Mutations in a nanobody against a DUF3168 domain-containing protein

The target is a DUF3168 domain-containing protein from Eubacteriales, and the binder is a nanobody (VHH).

Target sequence: MIRWKEIDDALGAVVSAALGAADLTAGRIRDDVKAPLVRRSYRIDVGQTDGMGTDDYAETGCDIEIYFYPADGTRPRDELNAAADAIRTALREGVTVQDVVLIPEDDITCDADGETLTVMLRLTWIETAEETGEFMEEMVYG

Starting nanobody, numbered sequentially along the chain like the target: DVQLQASGGGSVQAGGSLRLSCVASQNILIFPFMGWYRQVPGSQRERVALIYEDKPGYAGSVEGRFTISRDNAKNSIYLQMNNLKPEDSAVYYCRAALRRSYWGQGTQVTVSS

Folding the sequences together gives this model.
Amino acid sequence: MIRWKEIDDALGAVVSAALGAADLTAGRIRDDVKAPLVRRSYRIDVGQTDGMGTDDYAETGCDIEIYFYPADGTRPRDELNAAADAIRTALREGVTVQDVVLIPEDDITCDADGETLTVMLRLTWIETAEETGEFMEEMVYG
Amino acid sequence: DVQLQASGGGSVQAGGSLRLSCVASQNILIFPFMGWYRQVPGSQRERVALIYEDKPGYAGSVEGRFTISRDNAKNSIYLQMNNLKPEDSAVYYCRAALRRSYWGQGTQVTVSS
Repeated sequence: MIRWKEIDDALGAVVSAALGAADLTAGRIRDDVKAPLVRRSYRIDVGQTDGMGTDDYAETGCDIEIYFYPADGTRPRDELNAAADAIRTALREGVTVQDVVLIPEDDITCDADGETLTVMLRLTWIETAEETGEFMEEMVYG
Repeated sequence: DVQLQASGGGSVQAGGSLRLSCVASQNILIFPFMGWYRQVPGSQRERVALIYEDKPGYAGSVEGRFTISRDNAKNSIYLQMNNLKPEDSAVYYCRAALRRSYWGQGTQVTVSS
């Protein structure tokens, strides 16, 4: 079973590397603050996992939101677009955690609002009874 | 590179049946996971039926009424929908997943009272 912390660590590594490769090196904010004290920076919110499954497997997913804050006093539109391209490209073919590929459910959404970029995606993956055994107890009820 | 084409939607009265089809442009054996999803305007897309290595799974609201199946020779998956209810009205989408998701165009299902 893949846990929140492993997803959080993997996303941090991927986003940091993608921004660095794009000359947008940024510090990761770990606290939920209204305005970042340090620019350039980013924050990652990893949602709770949910699943739909059977006795044999579950499709597990979680919602991801990434916030990027550009350098103060720069041309924010160009910087926000470059960050969006870098992050989207790095994530579009999934994130590997413990040899499992967490797959984007749909196209990655990017929204630039003023001086903030929000990147949104939902990651999904299959967990089988042979790997965990725990998900066979979380059946979908209707 | 991968294209999915969903079809078979339509209008029926409650209690009726429809069969949806989803045809892939590539051999579907490469996809360990395929499924059917539906969306009502203004709502999130929801999982309806899944198939993983030929093992089906269903949302509780459709279990016993819907059947997902896979025909590897025709590069297709199907959704047989029986005893349809007005709340089943939605746009239905098929999905195939490998390292990314591939989605079919939606097909509308409308169930009237």

Every gain, loss or null result below, like every structure, is a computed estimate and not a measurement.

1. Trial 1 is L50R, in CDR2. In the template, the nanobody's Leu50 packs against Met52 and Tyr57 of the target. Against the template, L50R is predicted to leave a much poorer binder, so Leu50 stays. The model finds no reliable placement for Arg50. A likely reason is that a long, charged side chain is poorly suited to a spot where leucine made greasy contacts.

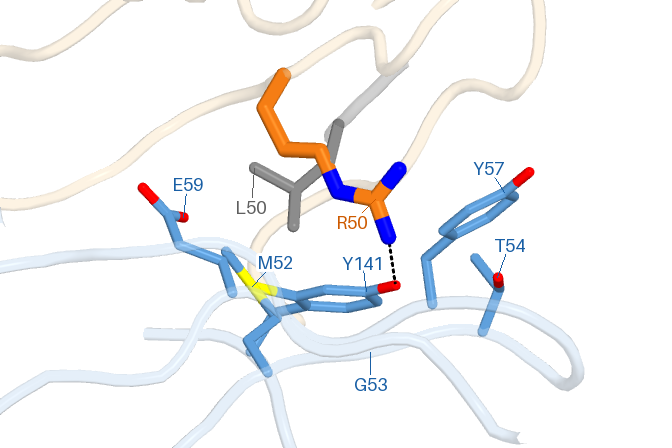
The binder's L50R mutation, with the old side chain in gray, the new one in orange, and target residues Met52, Gly53, Thr54, Tyr57, Glu59 and Tyr141 in blue. Here and below, any dashes link polar atoms that lie close in one sampled model; the description keeps to bonds found in a majority of the models.

2. Trial 2 pairs L29E in CDR1 with P56A in CDR2. Leu29 has no lasting contact with the target, and Pro56 only grazes the target's Thr54 and Tyr57. With both mutations, the nanobody may well bind less avidly, by prediction, and the template is kept. Glu29 still makes no lasting contact and Ala56 still only grazes the same two residues, but the binder's Leu50 no longer packs on Tyr57. That lost packing may contribute, though the pair can't be separated.

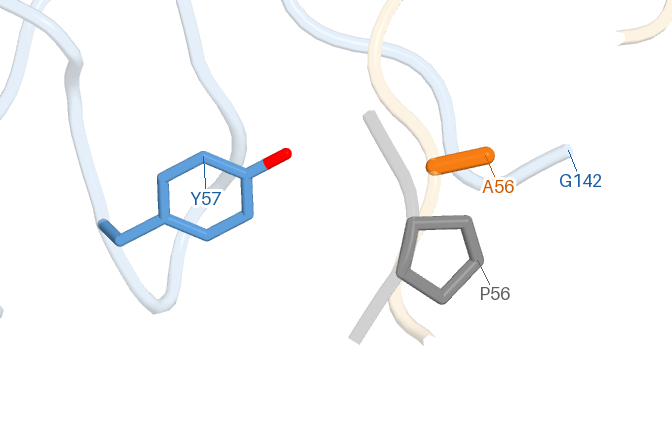
The binder's P56A mutation, with target residues Tyr57 and Gly142.

3. Trial 3 combines K55Y in CDR2 with R100K in CDR3. Lys55 packs on the target's Asp56 and Tyr57 and hydrogen-bonds to Tyr57 through its own backbone. Arg100 lightly touches Arg92, Glu93, Ile103 and Pro104. For the nanobody in complex with the target, this double mutant is computed to be a strongly affinity-reducing change, and it is dropped. Tyr55 keeps the backbone bond and the Tyr57 packing but loses Asp56, while Lys100 touches only Arg92 and Ile103. The binder's Arg99 also loses its hydrogen bond to the backbone of Glu93. Removing a positive charge beside Asp56 is one plausible cost.

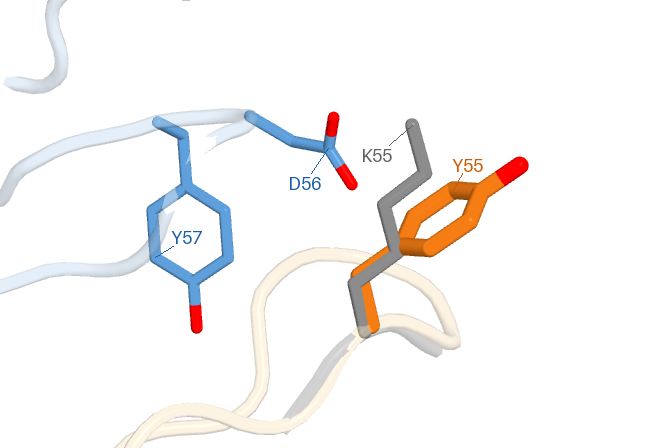
The binder's K55Y mutation, with target residues Asp56 and Tyr57.

4. Trial 4 is P56S plus Y58S, both in CDR2. Pro56 grazes the target's Thr54 and Tyr57, and the binder's Tyr58 grazes Met52 and Val140. The pair is likely a severe setback, according to the prediction, so the template stands. Neither serine gets a dependable position in the model. The old contacts were slight, so they don't explain a loss this large, and nothing here tells the two mutations apart.

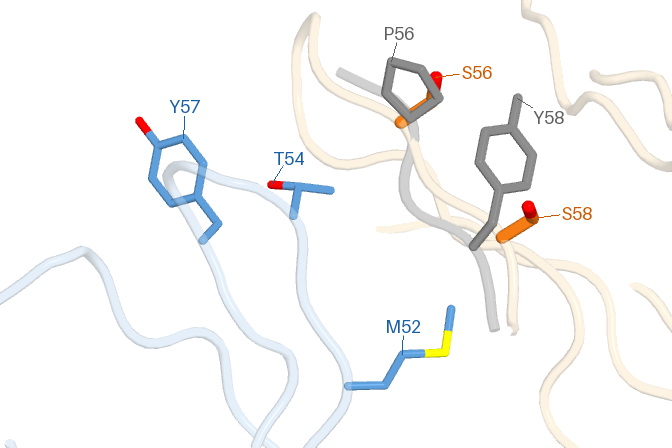
The binder's P56S and Y58S mutations, with target residues Met52, Thr54 and Tyr57.

5. Trial 5 joins F33M in CDR1 with Y52L in CDR2. Phe33 packs on the target's Glu59 and Ile126, while Tyr52 packs on Tyr57, Ile126 and Thr128. Against the template, the pair is predicted to leave a far poorer binder, and it isn't carried forward. Met33 keeps only Ile126, Leu52 keeps only Tyr57, and Arg99 again loses its bond to the backbone of Glu93. Swapping two broad aromatic rings for aliphatic chains probably gives up useful contact surface.

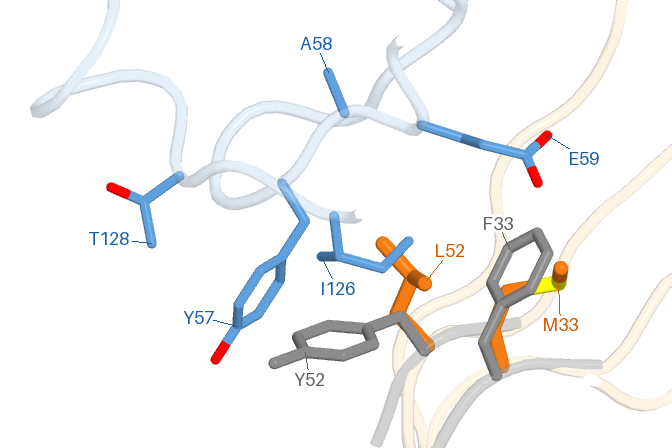
The binder's F33M and Y52L mutations, with target residues Tyr57, Ala58, Glu59, Ile126 and Thr128.

6. Trial 6 puts Y52R in CDR2 together with S101V in CDR3. Tyr52 packs on Tyr57, Ile126 and Thr128. Ser101 packs on the target's Glu105, and its side chain hydrogen-bonds to the backbone of Pro104 and Glu105. With both mutations, the nanobody may well bind far less avidly, by prediction, and the template is unchanged. Arg52 reaches only Tyr57, while Val101 packs on Ile103 and Glu105. Arg95 gains a salt bridge with Glu105, but that evidently doesn't compensate. Valine's side chain can't hydrogen-bond, which may be part of the loss.

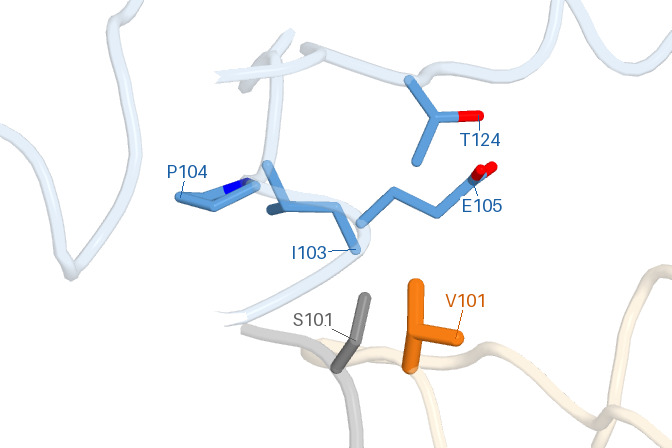
The binder's S101V mutation, with target residues Ile103, Pro104, Glu105 and Thr124.

7. Trial 7 is F33L in CDR1 with L50Y in CDR2. Phe33 packs on Glu59 and Ile126 of the target, and Leu50 on Met52 and Tyr57. For the nanobody in complex with the target, this double mutant is modelled as a strongly affinity-reducing change, so both original residues remain. Neither new side chain is placed with any confidence, so there are no new contacts to read. Tyrosine may simply be too bulky for position 50, but the shared trial leaves that open.

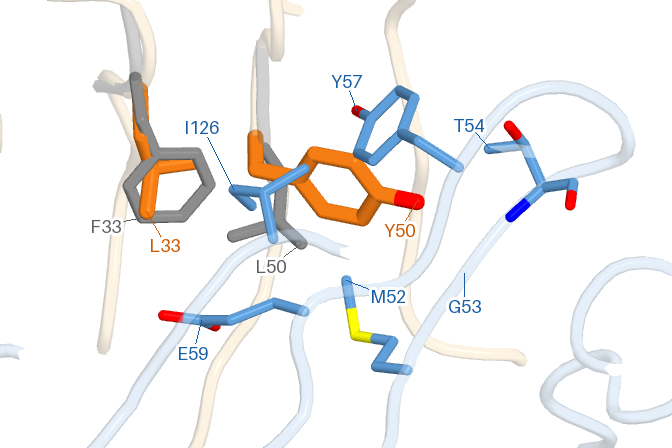
The binder's F33L and L50Y mutations, laid onto the earlier design's pose, with target residues Met52, Gly53, Thr54, Tyr57, Glu59 and Ile126.

8. Trial 8 is P56T in CDR2 with R99M in CDR3. Pro56 grazes Thr54 and Tyr57. The side chain of Arg99 hydrogen-bonds to the backbone of the target's Glu93 and packs on Val101. The pair is likely a major setback in the predictions, and the template holds. The model can't settle either new residue. Methionine can pack but can't replace arginine's hydrogen bond, which is a reasonable suspect, though P56T may share the blame.

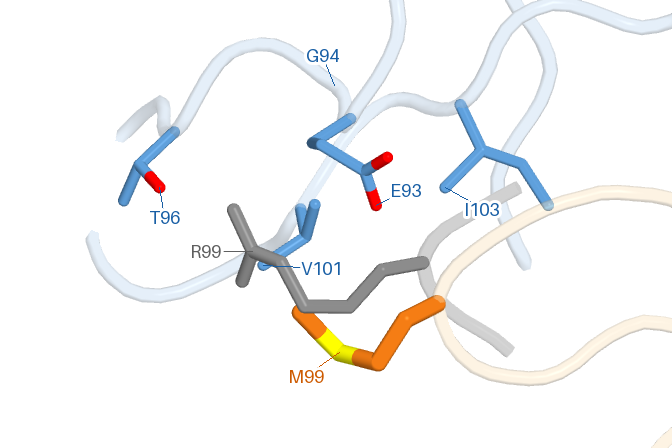
The binder's R99M mutation, with target residues Glu93, Gly94, Thr96, Val101 and Ile103.

9. Trial 9 is Y52W with G57Y, both in CDR2. Tyr52 packs on the target's Tyr57, Ile126 and Thr128, and the binder's Gly57 hydrogen-bonds to the target's Tyr57 through its backbone. Against the template, the pair is predicted to leave a much poorer binder, and it is set aside. Neither bulky side chain has a trustworthy placement. Added size at two neighbouring contact points may be more than the site can take, but which one matters more is unknown.

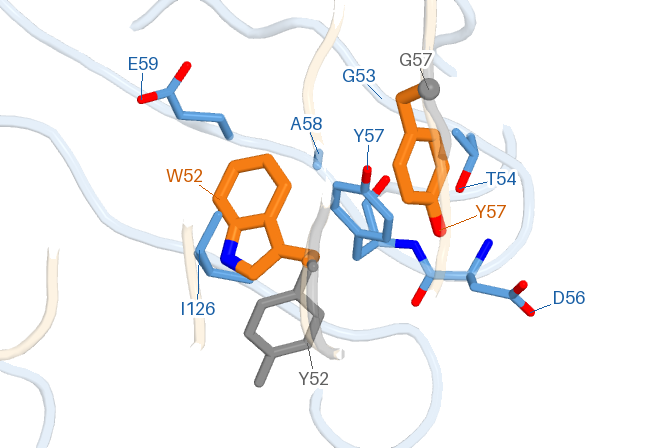
The binder's Y52W and G57Y mutations, laid onto the earlier design's pose, with target residues Gly53, Thr54, Asp56, Tyr57, Ala58, Glu59 and Ile126.

10. Trial 10 is L50I in CDR2 with L98D in CDR3. Leu50 packs on Met52 and Tyr57, and Leu98 just brushes the target's Ile103. With both mutations, the nanobody may well bind more avidly, by prediction, so Ile50 and Asp98 enter the template. Ile50 packs on the same two residues and Asp98 still just brushes Ile103. The contacts therefore don't explain the gain, and it can't be assigned to either mutation.

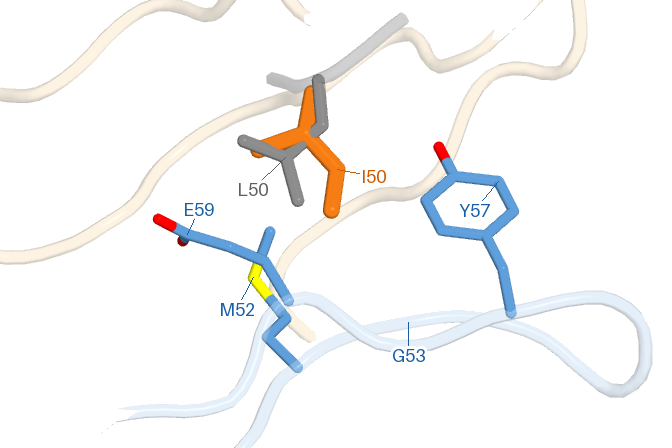
The binder's L50I mutation, with target residues Met52, Gly53, Tyr57 and Glu59.

11. Trial 11 is G57L with Y58N, in CDR2 of the new template. The binder's Gly57 lightly touches Met52, Thr54 and Tyr57, and its Tyr58 grazes Met52. For the nanobody in complex with the target, this double mutant is expected to be an affinity-reducing change, and it is not kept. Leu57 actually packs on more of the target (Met52, Gly53, Thr54 and Tyr57), while Asn58 still grazes Met52. More contact isn't automatically better; a large side chain at 57 may cost more than it earns.

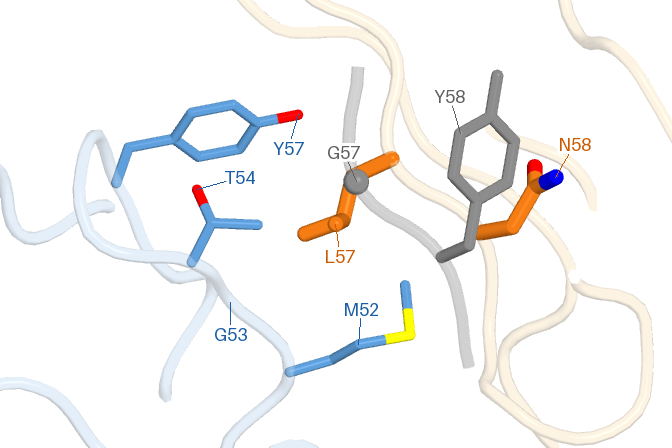
The binder's G57L and Y58N mutations, with target residues Met52, Gly53, Thr54 and Tyr57.

12. Trial 12 is F33Y in CDR1 with Y58S in CDR2. Phe33 packs on Glu59 and Ile126, and Tyr58 grazes Met52. The pair is likely an improvement, by prediction, and Tyr33 and Ser58 join the template. Tyr33 keeps the packing and adds hydrogen bonds to the target's Glu59 and Thr124, while Ser58 still grazes Met52. Arg100 also gains a salt bridge with Glu93. Tyrosine's added hydroxyl is the most visible candidate for the gain, but Y58S came along with it.

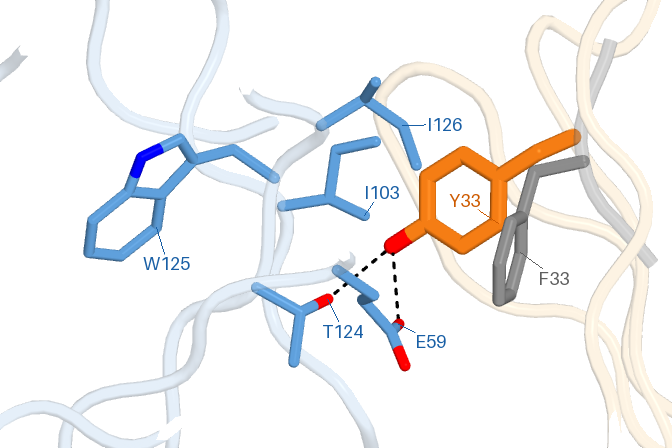
The binder's F33Y mutation, with target residues Glu59, Ile103, Thr124, Trp125 and Ile126.

13. Trial 13 is G57S alone, in CDR2. The binder's Gly57 hydrogen-bonds through its backbone to the target's Tyr57. Against the template, G57S is predicted to leave an essentially unchanged binder, so glycine stays. Ser57 packs on Gly53 instead, and both its backbone bond and that of Ile50 to Tyr57 disappear. The new packing may offset those losses, and serine is at least small.

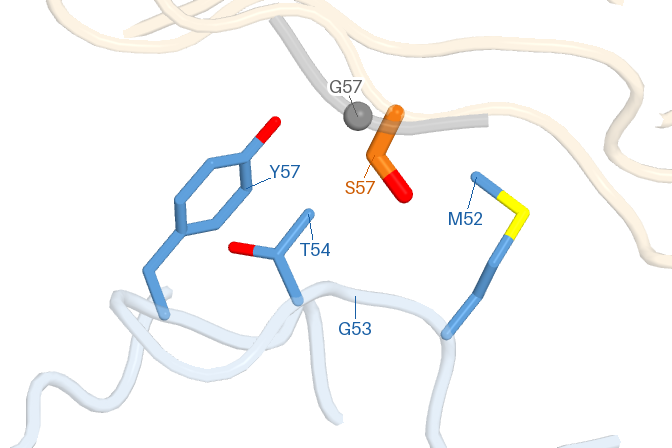
The binder's G57S mutation, with target residues Met52, Gly53, Thr54 and Tyr57.

14. Trial 14 is I50W with A59V, both in CDR2. Ile50 packs on Met52, Tyr57 and Glu59 and bonds to Tyr57 through its backbone, while the binder's Ala59 packs on Met52. With both mutations, the nanobody may well bind far less avidly, by prediction, and the template is retained. Neither new residue can be positioned reliably. Both are larger than what they replace, so crowding is a fair guess.

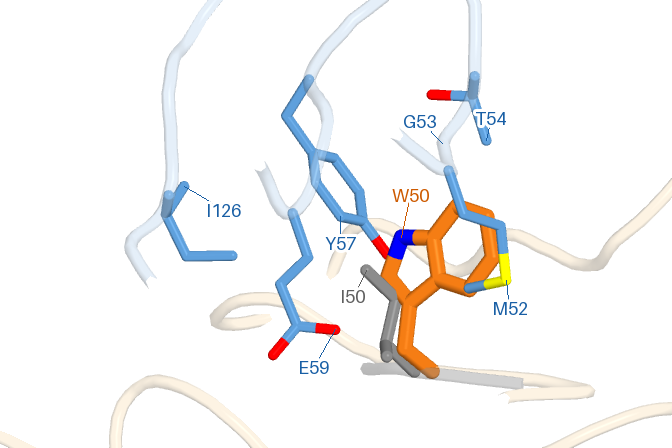
The binder's I50W mutation, laid onto the earlier design's pose, with target residues Met52, Gly53, Thr54, Tyr57, Glu59 and Ile126.

15. Trial 15 is Y52I alone, in CDR2. Tyr52 packs on Tyr57, Ile126 and Thr128 of the target. For the nanobody in complex with the target, Y52I is computed to be a strongly affinity-reducing change, and Tyr52 stays. Ile52 packs on Thr54, Tyr57, Ala58 and Ile126, but Tyr33 loses its bond to Thr124, and Ile50 loses both its packing on Tyr57 and its backbone bond there. Losing the aromatic ring seems to disturb its neighbours too.

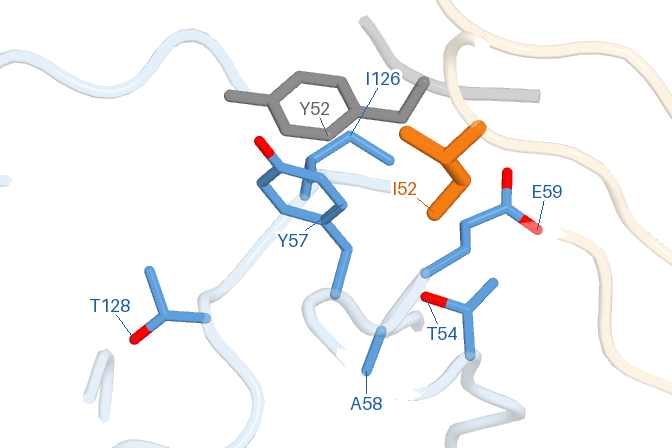
The binder's Y52I mutation, with target residues Thr54, Tyr57, Ala58, Glu59, Ile126 and Thr128.

16. Trial 16 is P32L alone, in CDR1. Pro32 has no lasting contact with the target. P32L is likely an improvement, by prediction, and Leu32 enters the template. It lightly touches the target's Ile103 and Ile126. A greasy side chain beside two isoleucines is a sensible match, though such light contact may not be the whole story.

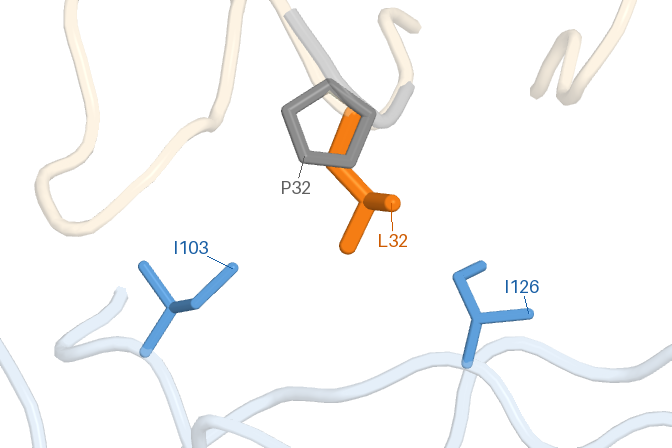
The binder's P32L mutation, with target residues Ile103 and Ile126.

The best design overall is the one from trial 16, carrying P32L, F33Y, L50I, Y58S and L98D, and it is predicted to be far better than the starting nanobody.

Final nanobody: DVQLQASGGGSVQAGGSLRLSCVASQNILIFLYMGWYRQVPGSQRERVAIIYEDKPGSAGSVEGRFTISRDNAKNSIYLQMNNLKPEDSAVYYCRAADRRSYWGQGTQVTVSS

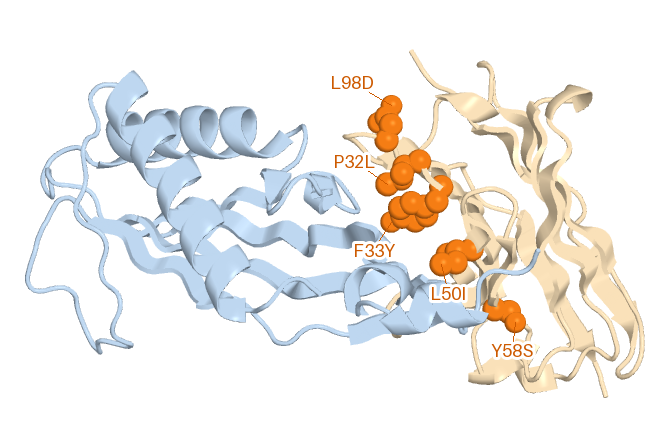
The whole final complex, with the target in pale blue, the binder in pale orange, and the side chains that differ from the start as orange spheres.

What does this target want from a binder? The predictions favor an aromatic residue at 33, ideally tyrosine, which can pack on Ile126 and hydrogen-bond to Glu59 and Thr124; methionine and leucine fare badly there, though only in pairs. They favor tyrosine at 52, where isoleucine alone is costly and leucine, arginine and tryptophan fail in company. Position 50 suits a mid-sized aliphatic: arginine alone is heavily penalized, and tyrosine and tryptophan do poorly in pairs. Position 57 should stay small, since serine is neutral while leucine and tyrosine sit in losing pairs.

The acidic patch matters as well. In the final model, the binder's Arg45, Arg47 and Arg95 form salt bridges with target residues among Asp50, Glu59, Glu105 and Asp106. None of the three was mutated, so their value is inferred from contacts alone. Keeping Arg99 and Ser101, whose side chains hydrogen-bond to the target's backbone, and Lys55 beside Asp56 also looks prudent, although each was tested only alongside another mutation. Pro56 is best left alone for now, as every pair that changed it scored worse. Leucine at 32 is favored on its own evidence, while Asp98 and Ser58 are acceptable in the final design but unproven individually.